Q: How does a binder cover a nonpolar patch when acidic side chains lie around its edges? That is the problem posed by this site on a flavodoxin-like domain-containing protein from Oceanospirillales.

The target sequence is: MAQIKIVVGSTYGNASQIAEDCAEQLQKMGHETDFLSEPTYEQVIDKPDVILICTSTVGQGEVPTNLMPLYCKLKDHQPDFSQVRFGLIALGDSSYETYAEGGKLMNELMRDLNAKPVGQALFIDSCETPDPDEAAASWVDEWSTKL

The starting minibinder, 94 residues long, is: SLIGREQSRRYDEALEKVYAKYKKAYEAGKITKLEFMVIRYLYSYVGKGVGELSNGTLKAMIALLDWLLEKPAFKDDEDVKAMKEALEIILANN

A: The starting design lays its second and third helices over the target's Thr65, Met68, Pro69 and Cys72, with salt bridges to the target's Glu62 and Asp76. All structures and outcomes here are computed predictions, with no binding measurements behind them. Each variant is compared with the template, meaning the best design so far.

Q: Where does the Arg40Lys variant land relative to the template?

A: On par, by prediction, so the template stays. The binder's Arg40 forms a salt bridge with target Glu62, whereas the shorter lysine finds no lasting partner. That bridge appears dispensable here.

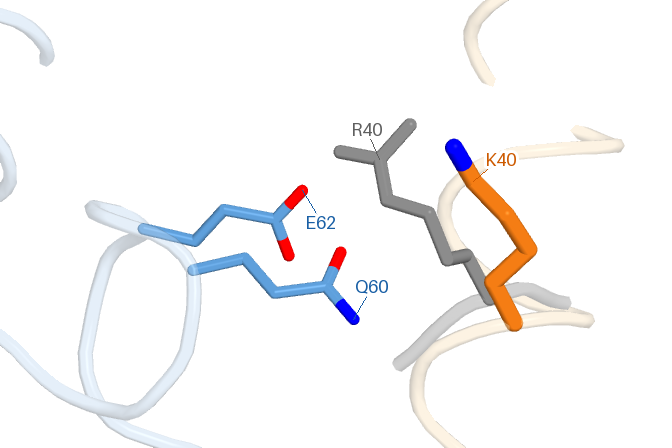
Arg40Lys is shown near target Gln60 and Glu62, with the old side chain gray, the new one orange and target residues blue. These views use one predicted model apiece and draw its polar contacts as dashes; some don't hold up in repeat predictions, and the text doesn't count them.

Q: Does binding go down after Lys71Glu?

A: Yes, predicted binding falls sharply. Lys71, in a binder loop, pairs with target Asp76. Glutamate puts a negative charge beside that aspartate, probably turning attraction into repulsion.

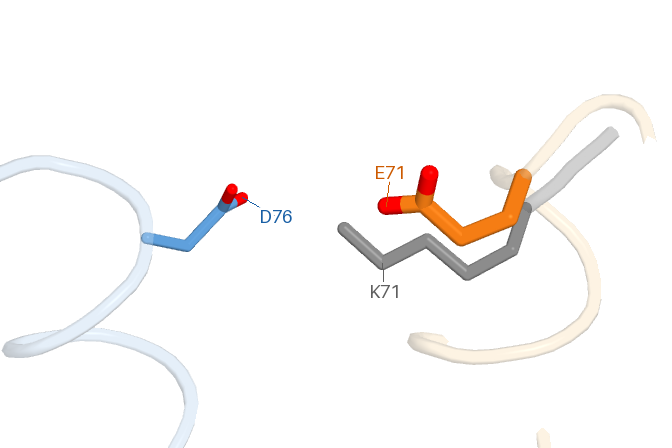
Lys71Glu is shown with target Asp76.

Q: Say the binder carries Lys59Arg. Gain, loss or no real change?

A: A predicted gain, and this variant becomes the template. On the binder's third helix, lysine only grazes target Glu38, while arginine forms a salt bridge with it. Its longer reach and broad charged tip may explain the difference.

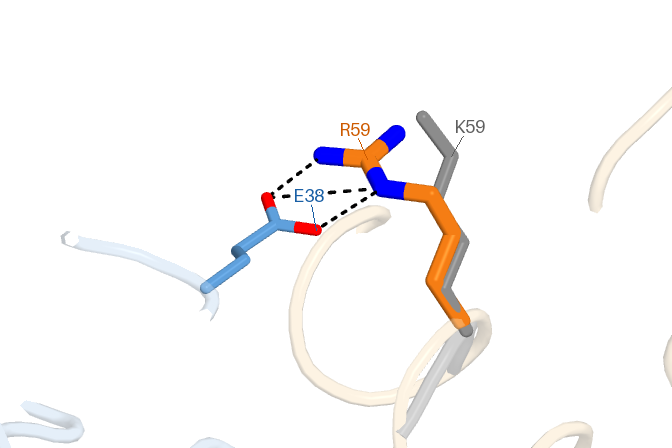
Lys59Arg is shown with target Glu38.

Q: Does Tyr45Gln cost any binding?

A: No, modelled binding holds, and the template is unchanged. Tyrosine, on the second helix, rests against target Thr65 and hydrogen-bonds to it. Glutamine does neither, and binder Tyr41 also loses contacts. New packing of binder Thr57 and Ala60 against target Thr65 and Pro69, respectively, may compensate.

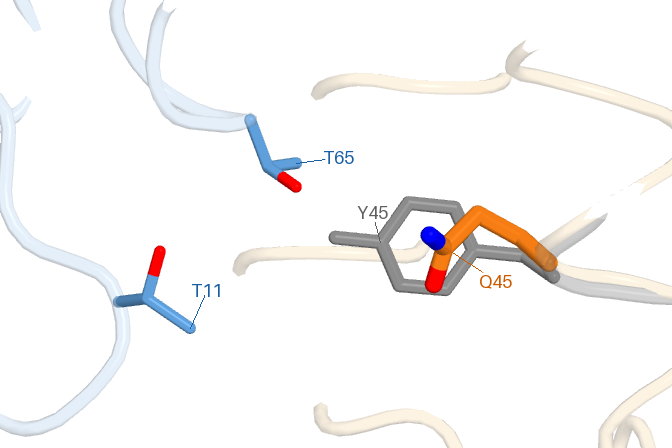
Tyr45Gln is shown with target Thr11 and Thr65.

Q: Explain what Leu64Tyr does to binding.

A: It severely impairs predicted binding. Leu64 on the third helix sits against target Met68 and Pro69, and with tyrosine the binder cannot be placed reliably. A large ring with a polar tip probably does not fit there.

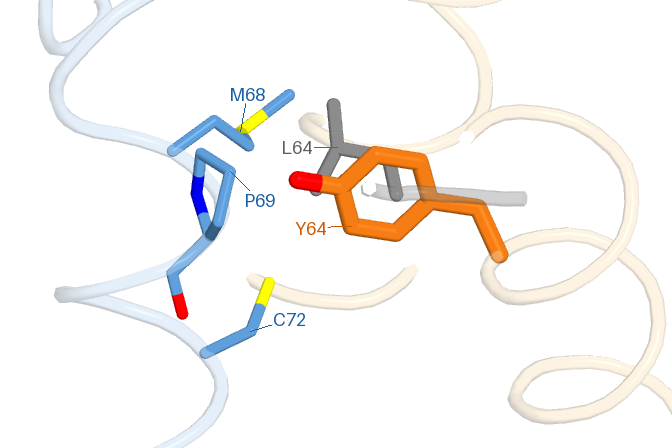
Leu64Tyr is shown with target Met68, Pro69 and Cys72.

Q: How does Ala60Thr rank against the template?

A: Below it in the predictions. This third-helix alanine touches target Thr65, and threonine adds Asn66 and Pro69. However, binder Tyr45 stops packing against Thr65, so the added bulk may disturb the neighbouring fit.

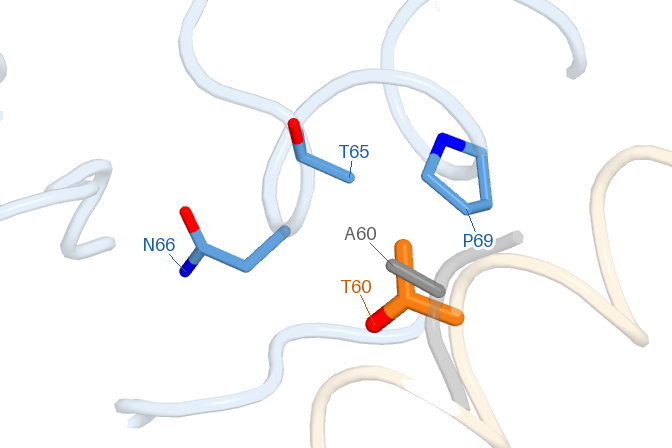
Ala60Thr is shown with target Thr65, Asn66 and Pro69.

Q: Does binding drop with Leu34Lys?

A: Yes, the computed drop is large. Leucine on the second helix lies against target Cys72. Lysine instead meets target Lys75 and forms a salt bridge with Asp76, while binder Tyr45 loses its packing on target Thr65. The new bridge apparently cannot make up for the lost packing.

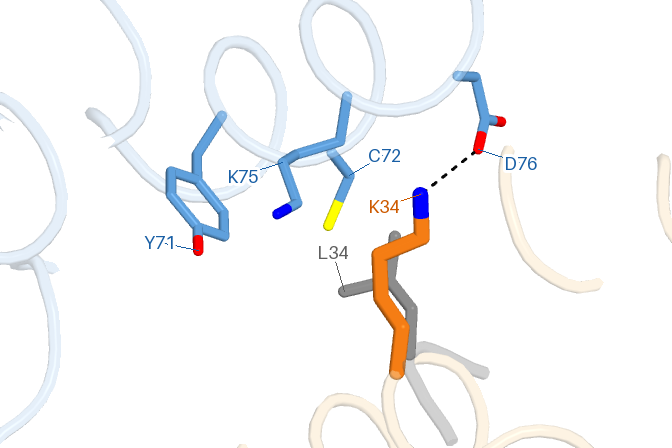
Leu34Lys is shown with target Tyr71, Cys72, Lys75 and Asp76.

Q: Suppose the replacement is Val38Trp. Gain, loss or little change?

A: A heavy predicted loss. This second-helix valine just brushes target Met68 and Cys72, and tryptophan leaves the complex without a dependable arrangement. Light contact need not mean spare room, and the indole is probably too big.

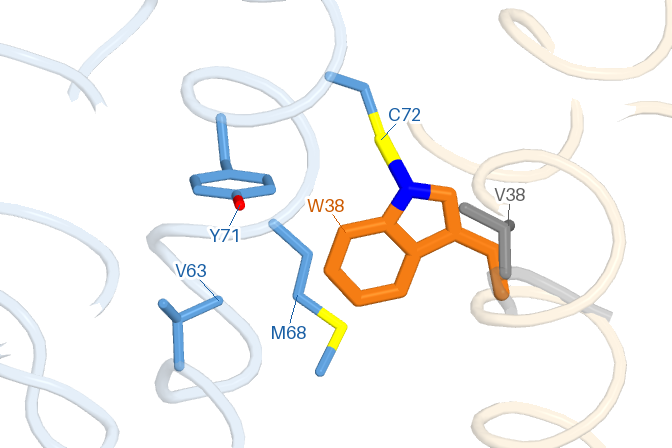
Val38Trp is shown with target Val63, Met68, Tyr71 and Cys72.

Q: Is there a cost to Arg59His?

A: Yes, binding is expected to weaken. Histidine, shorter and mostly uncharged, gives up the salt bridge to target Glu38. Binder Arg40 picks up its bridge to target Glu62, absent in the current template, but that seems insufficient.

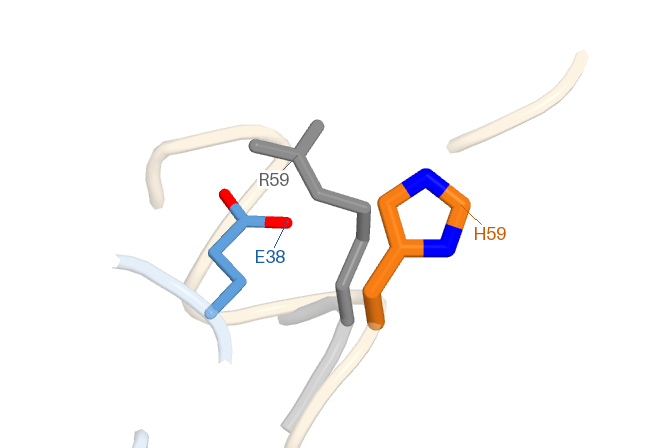
Arg59His is shown with target Glu38.

Q: What does Tyr41Leu do to binding?

A: It enhances predicted binding and joins Arg59 in the template. At this second-helix position, leucine still touches target Thr65 and Met68, but gives up tyrosine's contact with Glu62 and hydrogen bond to the Val63 backbone. Meanwhile binder Val38, Arg40 and Ala60 gain contacts with target Met68, Glu62 and Pro69, respectively. The smaller side chain may let the helices settle better.

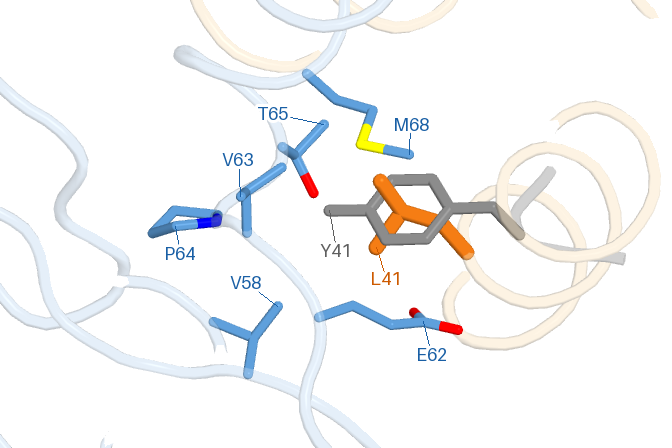
Tyr41Leu is shown with target Glu62, Val63, Thr65 and Met68.

Q: Where does Leu15Ala land relative to that template?

A: Above it, as computed, so Ala15 is carried forward. Neither side chain at this first-helix position keeps contact with the target. Binder Glu70 no longer sits close to the like-charged target Asp76, and binder Ala60 loses contact with target Pro69. Reduced repulsion might help, but the contacts give no clear explanation.

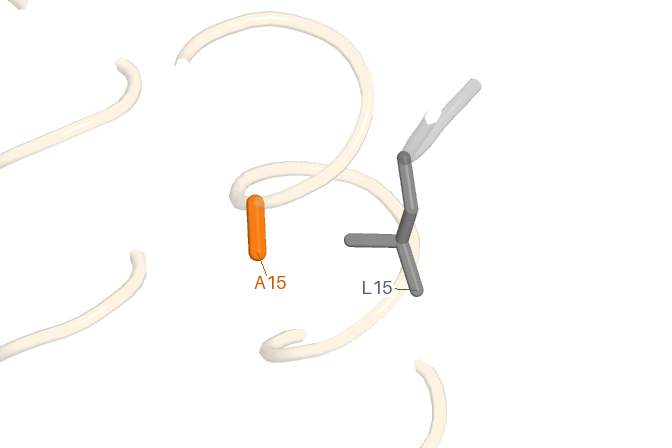
Leu15Ala is shown with the old binder laid onto the new pose and no target residue near enough to draw.

Q: Does binding go down after Ala60Gln?

A: Yes, it declines in the prediction. Like threonine, glutamine extends the contact from target Thr65 to Asn66 and Pro69, while binder Tyr45 loses its packing on Thr65. Both replacements suggest that a small residue suits this position.

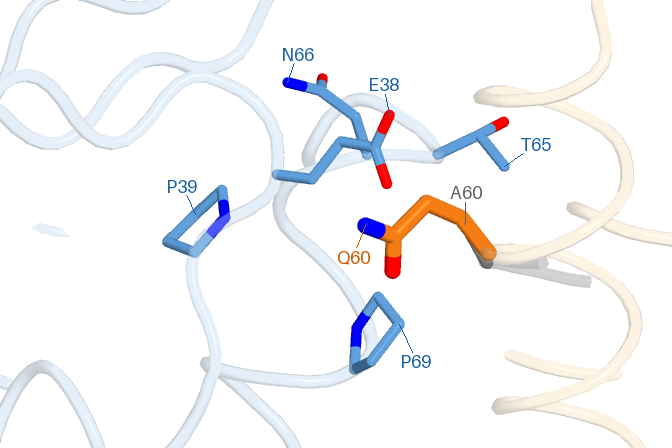
Ala60Gln is shown with target Glu38, Thr65, Asn66 and Pro69.

Q: Say Leu34Ile goes in. Gain, loss or no real change?

A: No real change is predicted, and leucine stays. In this template it touches target Tyr71, Cys72 and Lys75, while isoleucine keeps only Lys75. Losing Cys72 is therefore tolerable, which suggests that lysine's earlier penalty involves its charge as well.

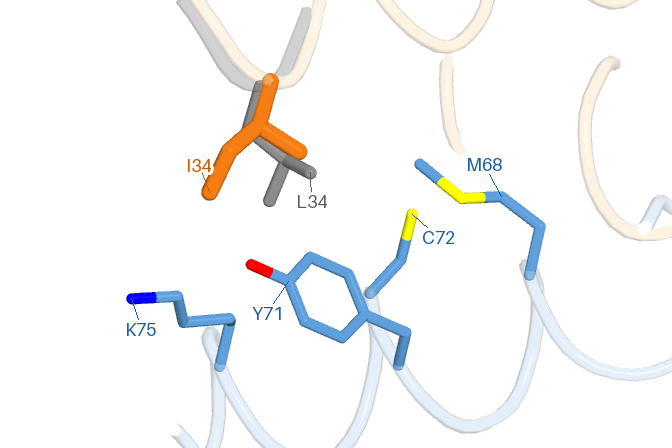
Leu34Ile is shown with target Tyr71, Cys72 and Lys75.

Q: Does Leu41Arg cost anything?

A: No, computed binding holds, and the template keeps leucine. Arginine retains target Met68, reaches Val58, pairs with Glu62, and hydrogen-bonds to Thr65 and the Val63 backbone. Binder Met37 also gains contact with Glu62. The cost of stripping water from a charged group may cancel these additions.

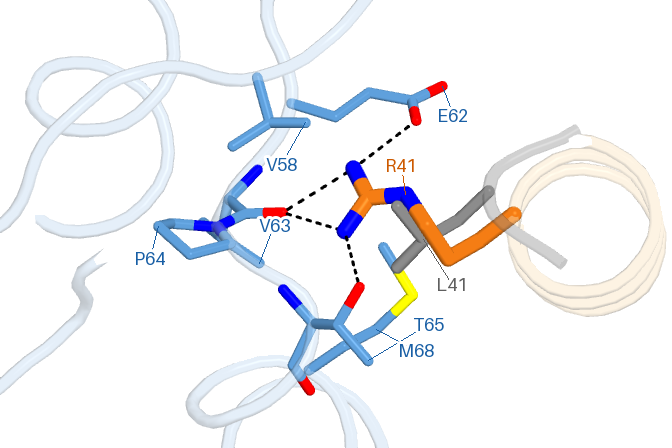
Leu41Arg is shown with target Val58, Glu62, Val63, Thr65 and Met68.

Q: Explain the effect of Leu41Gln.

A: It leaves predicted binding about the same, so leucine remains. Glutamine preserves the packing against target Thr65 and Met68, adding hydrogen bonds to Glu62, Thr65 and the backbone of Val63 and Thr65. These may simply replace bonds otherwise made to water.

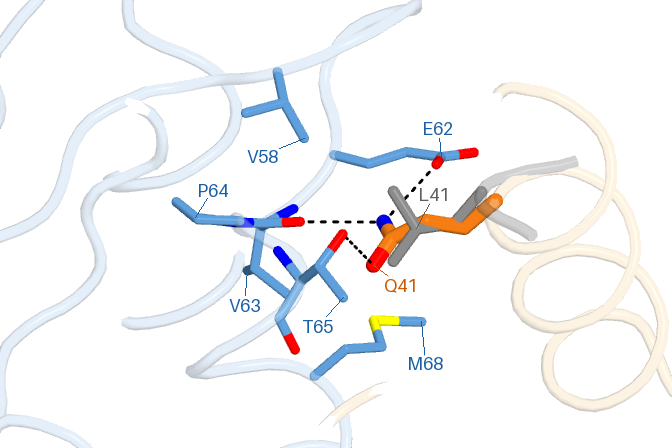
Leu41Gln is shown with target Glu62, Val63, Thr65 and Met68.

Q: Where does Met37Asn stand against the template?

A: Level with it in the model, and it is not carried forward. Methionine on the second helix leans on target Met68, whereas asparagine touches Glu62. Other binder residues also cover Met68, perhaps making this contact expendable.

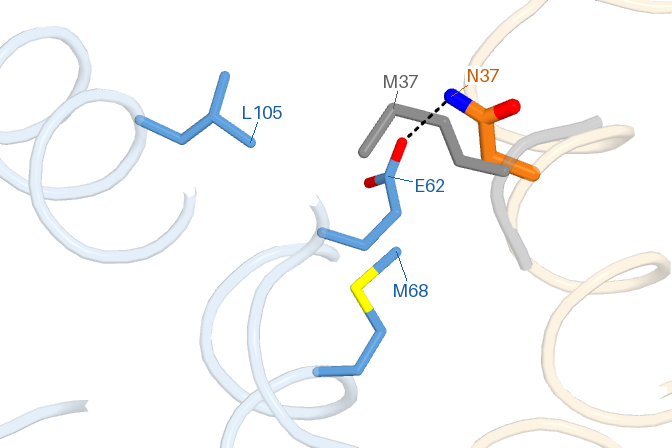
Met37Asn is shown with target Glu62, Met68 and Leu105.

Q: Does binding fall with Leu64Lys?

A: Yes, the predicted fall is steep. Leucine covers target Met68 and Pro69, but the lysine variant has no trustworthy bound position. Burying a charge against that nonpolar surface is a likely cause.

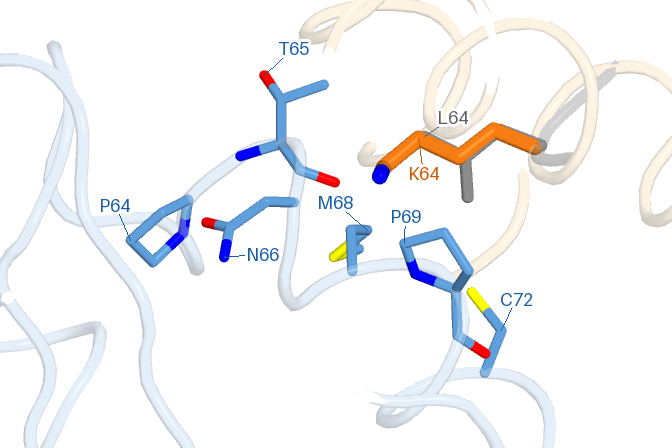
Leu64Lys is laid onto the earlier design's pose, near target Thr65, Met68, Pro69 and Cys72.

Q: Suppose Leu41Tyr puts tyrosine back. Gain, loss or no real change?

A: A predicted loss. Tyrosine keeps target Thr65 and Met68, adds Val58 and Glu62, and hydrogen-bonds to Val63 and Thr65. Yet binder Val38 and Tyr45 lose their packing on target Met68 and Thr65, respectively. The rigid ring seems to gain its contacts at its neighbours' expense.

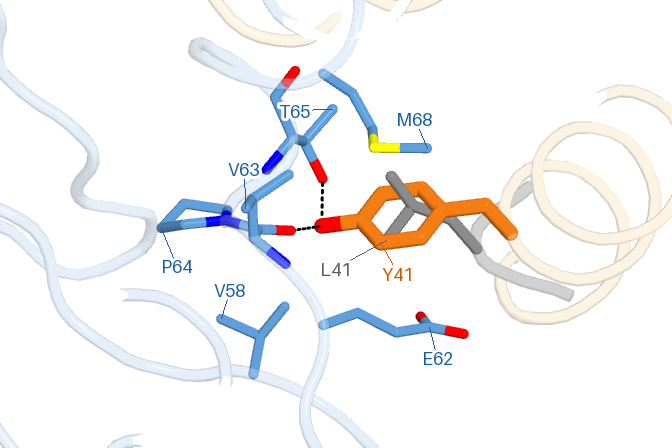
Leu41Tyr is shown with target Val58, Glu62, Val63, Thr65 and Met68.

Q: Which design ranks highest overall?

A: The one combining Leu15Ala, Tyr41Leu and Lys59Arg. It ranks far above the start in the predictions, and its interface is modelled with confidence.

Its sequence is: SLIGREQSRRYDEAAEKVYAKYKKAYEAGKITKLEFMVIRLLYSYVGKGVGELSNGTLRAMIALLDWLLEKPAFKDDEDVKAMKEALEIILANN

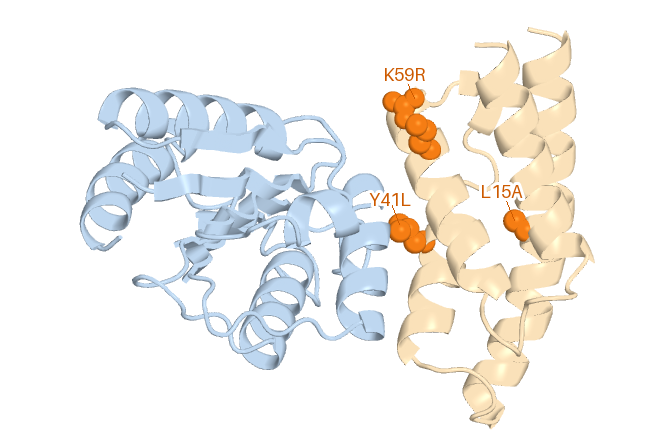
The final complex is shown with the target pale blue, the binder pale orange and side chains that differ from the start as orange spheres.

Q: What does this target want from a binder?

A: The predictions favor a nonpolar centre made from modestly sized side chains. Binder Leu64 covers target Met68 and Pro69, supported by binder Val38, Leu41 and Ala63. Binder Leu34 and Trp67 cover the area around target Cys72, although no variant tests Trp67 or Ala63. Binder position 34 accepts leucine or isoleucine, position 60 does best with alanine, and position 41 takes leucine, arginine or glutamine about equally. Away from the interface, alanine is preferred to leucine at position 15, for uncertain reasons.

At the rim, they favor positive charges that reach the target's acids: binder Arg59 for Glu38 and binder Lys71 for Asp76. Binder positions 37, 40 and 45 each tolerate the one replacement examined.

They disfavor, on the binder, tryptophan at 38, tyrosine at 41 or 64, lysine at 34 or 64, extra bulk at 60, histidine at 59 and an acid at 71. Added contacts alone do not improve predicted binding here, so a side chain is best judged together with what happens to its neighbours.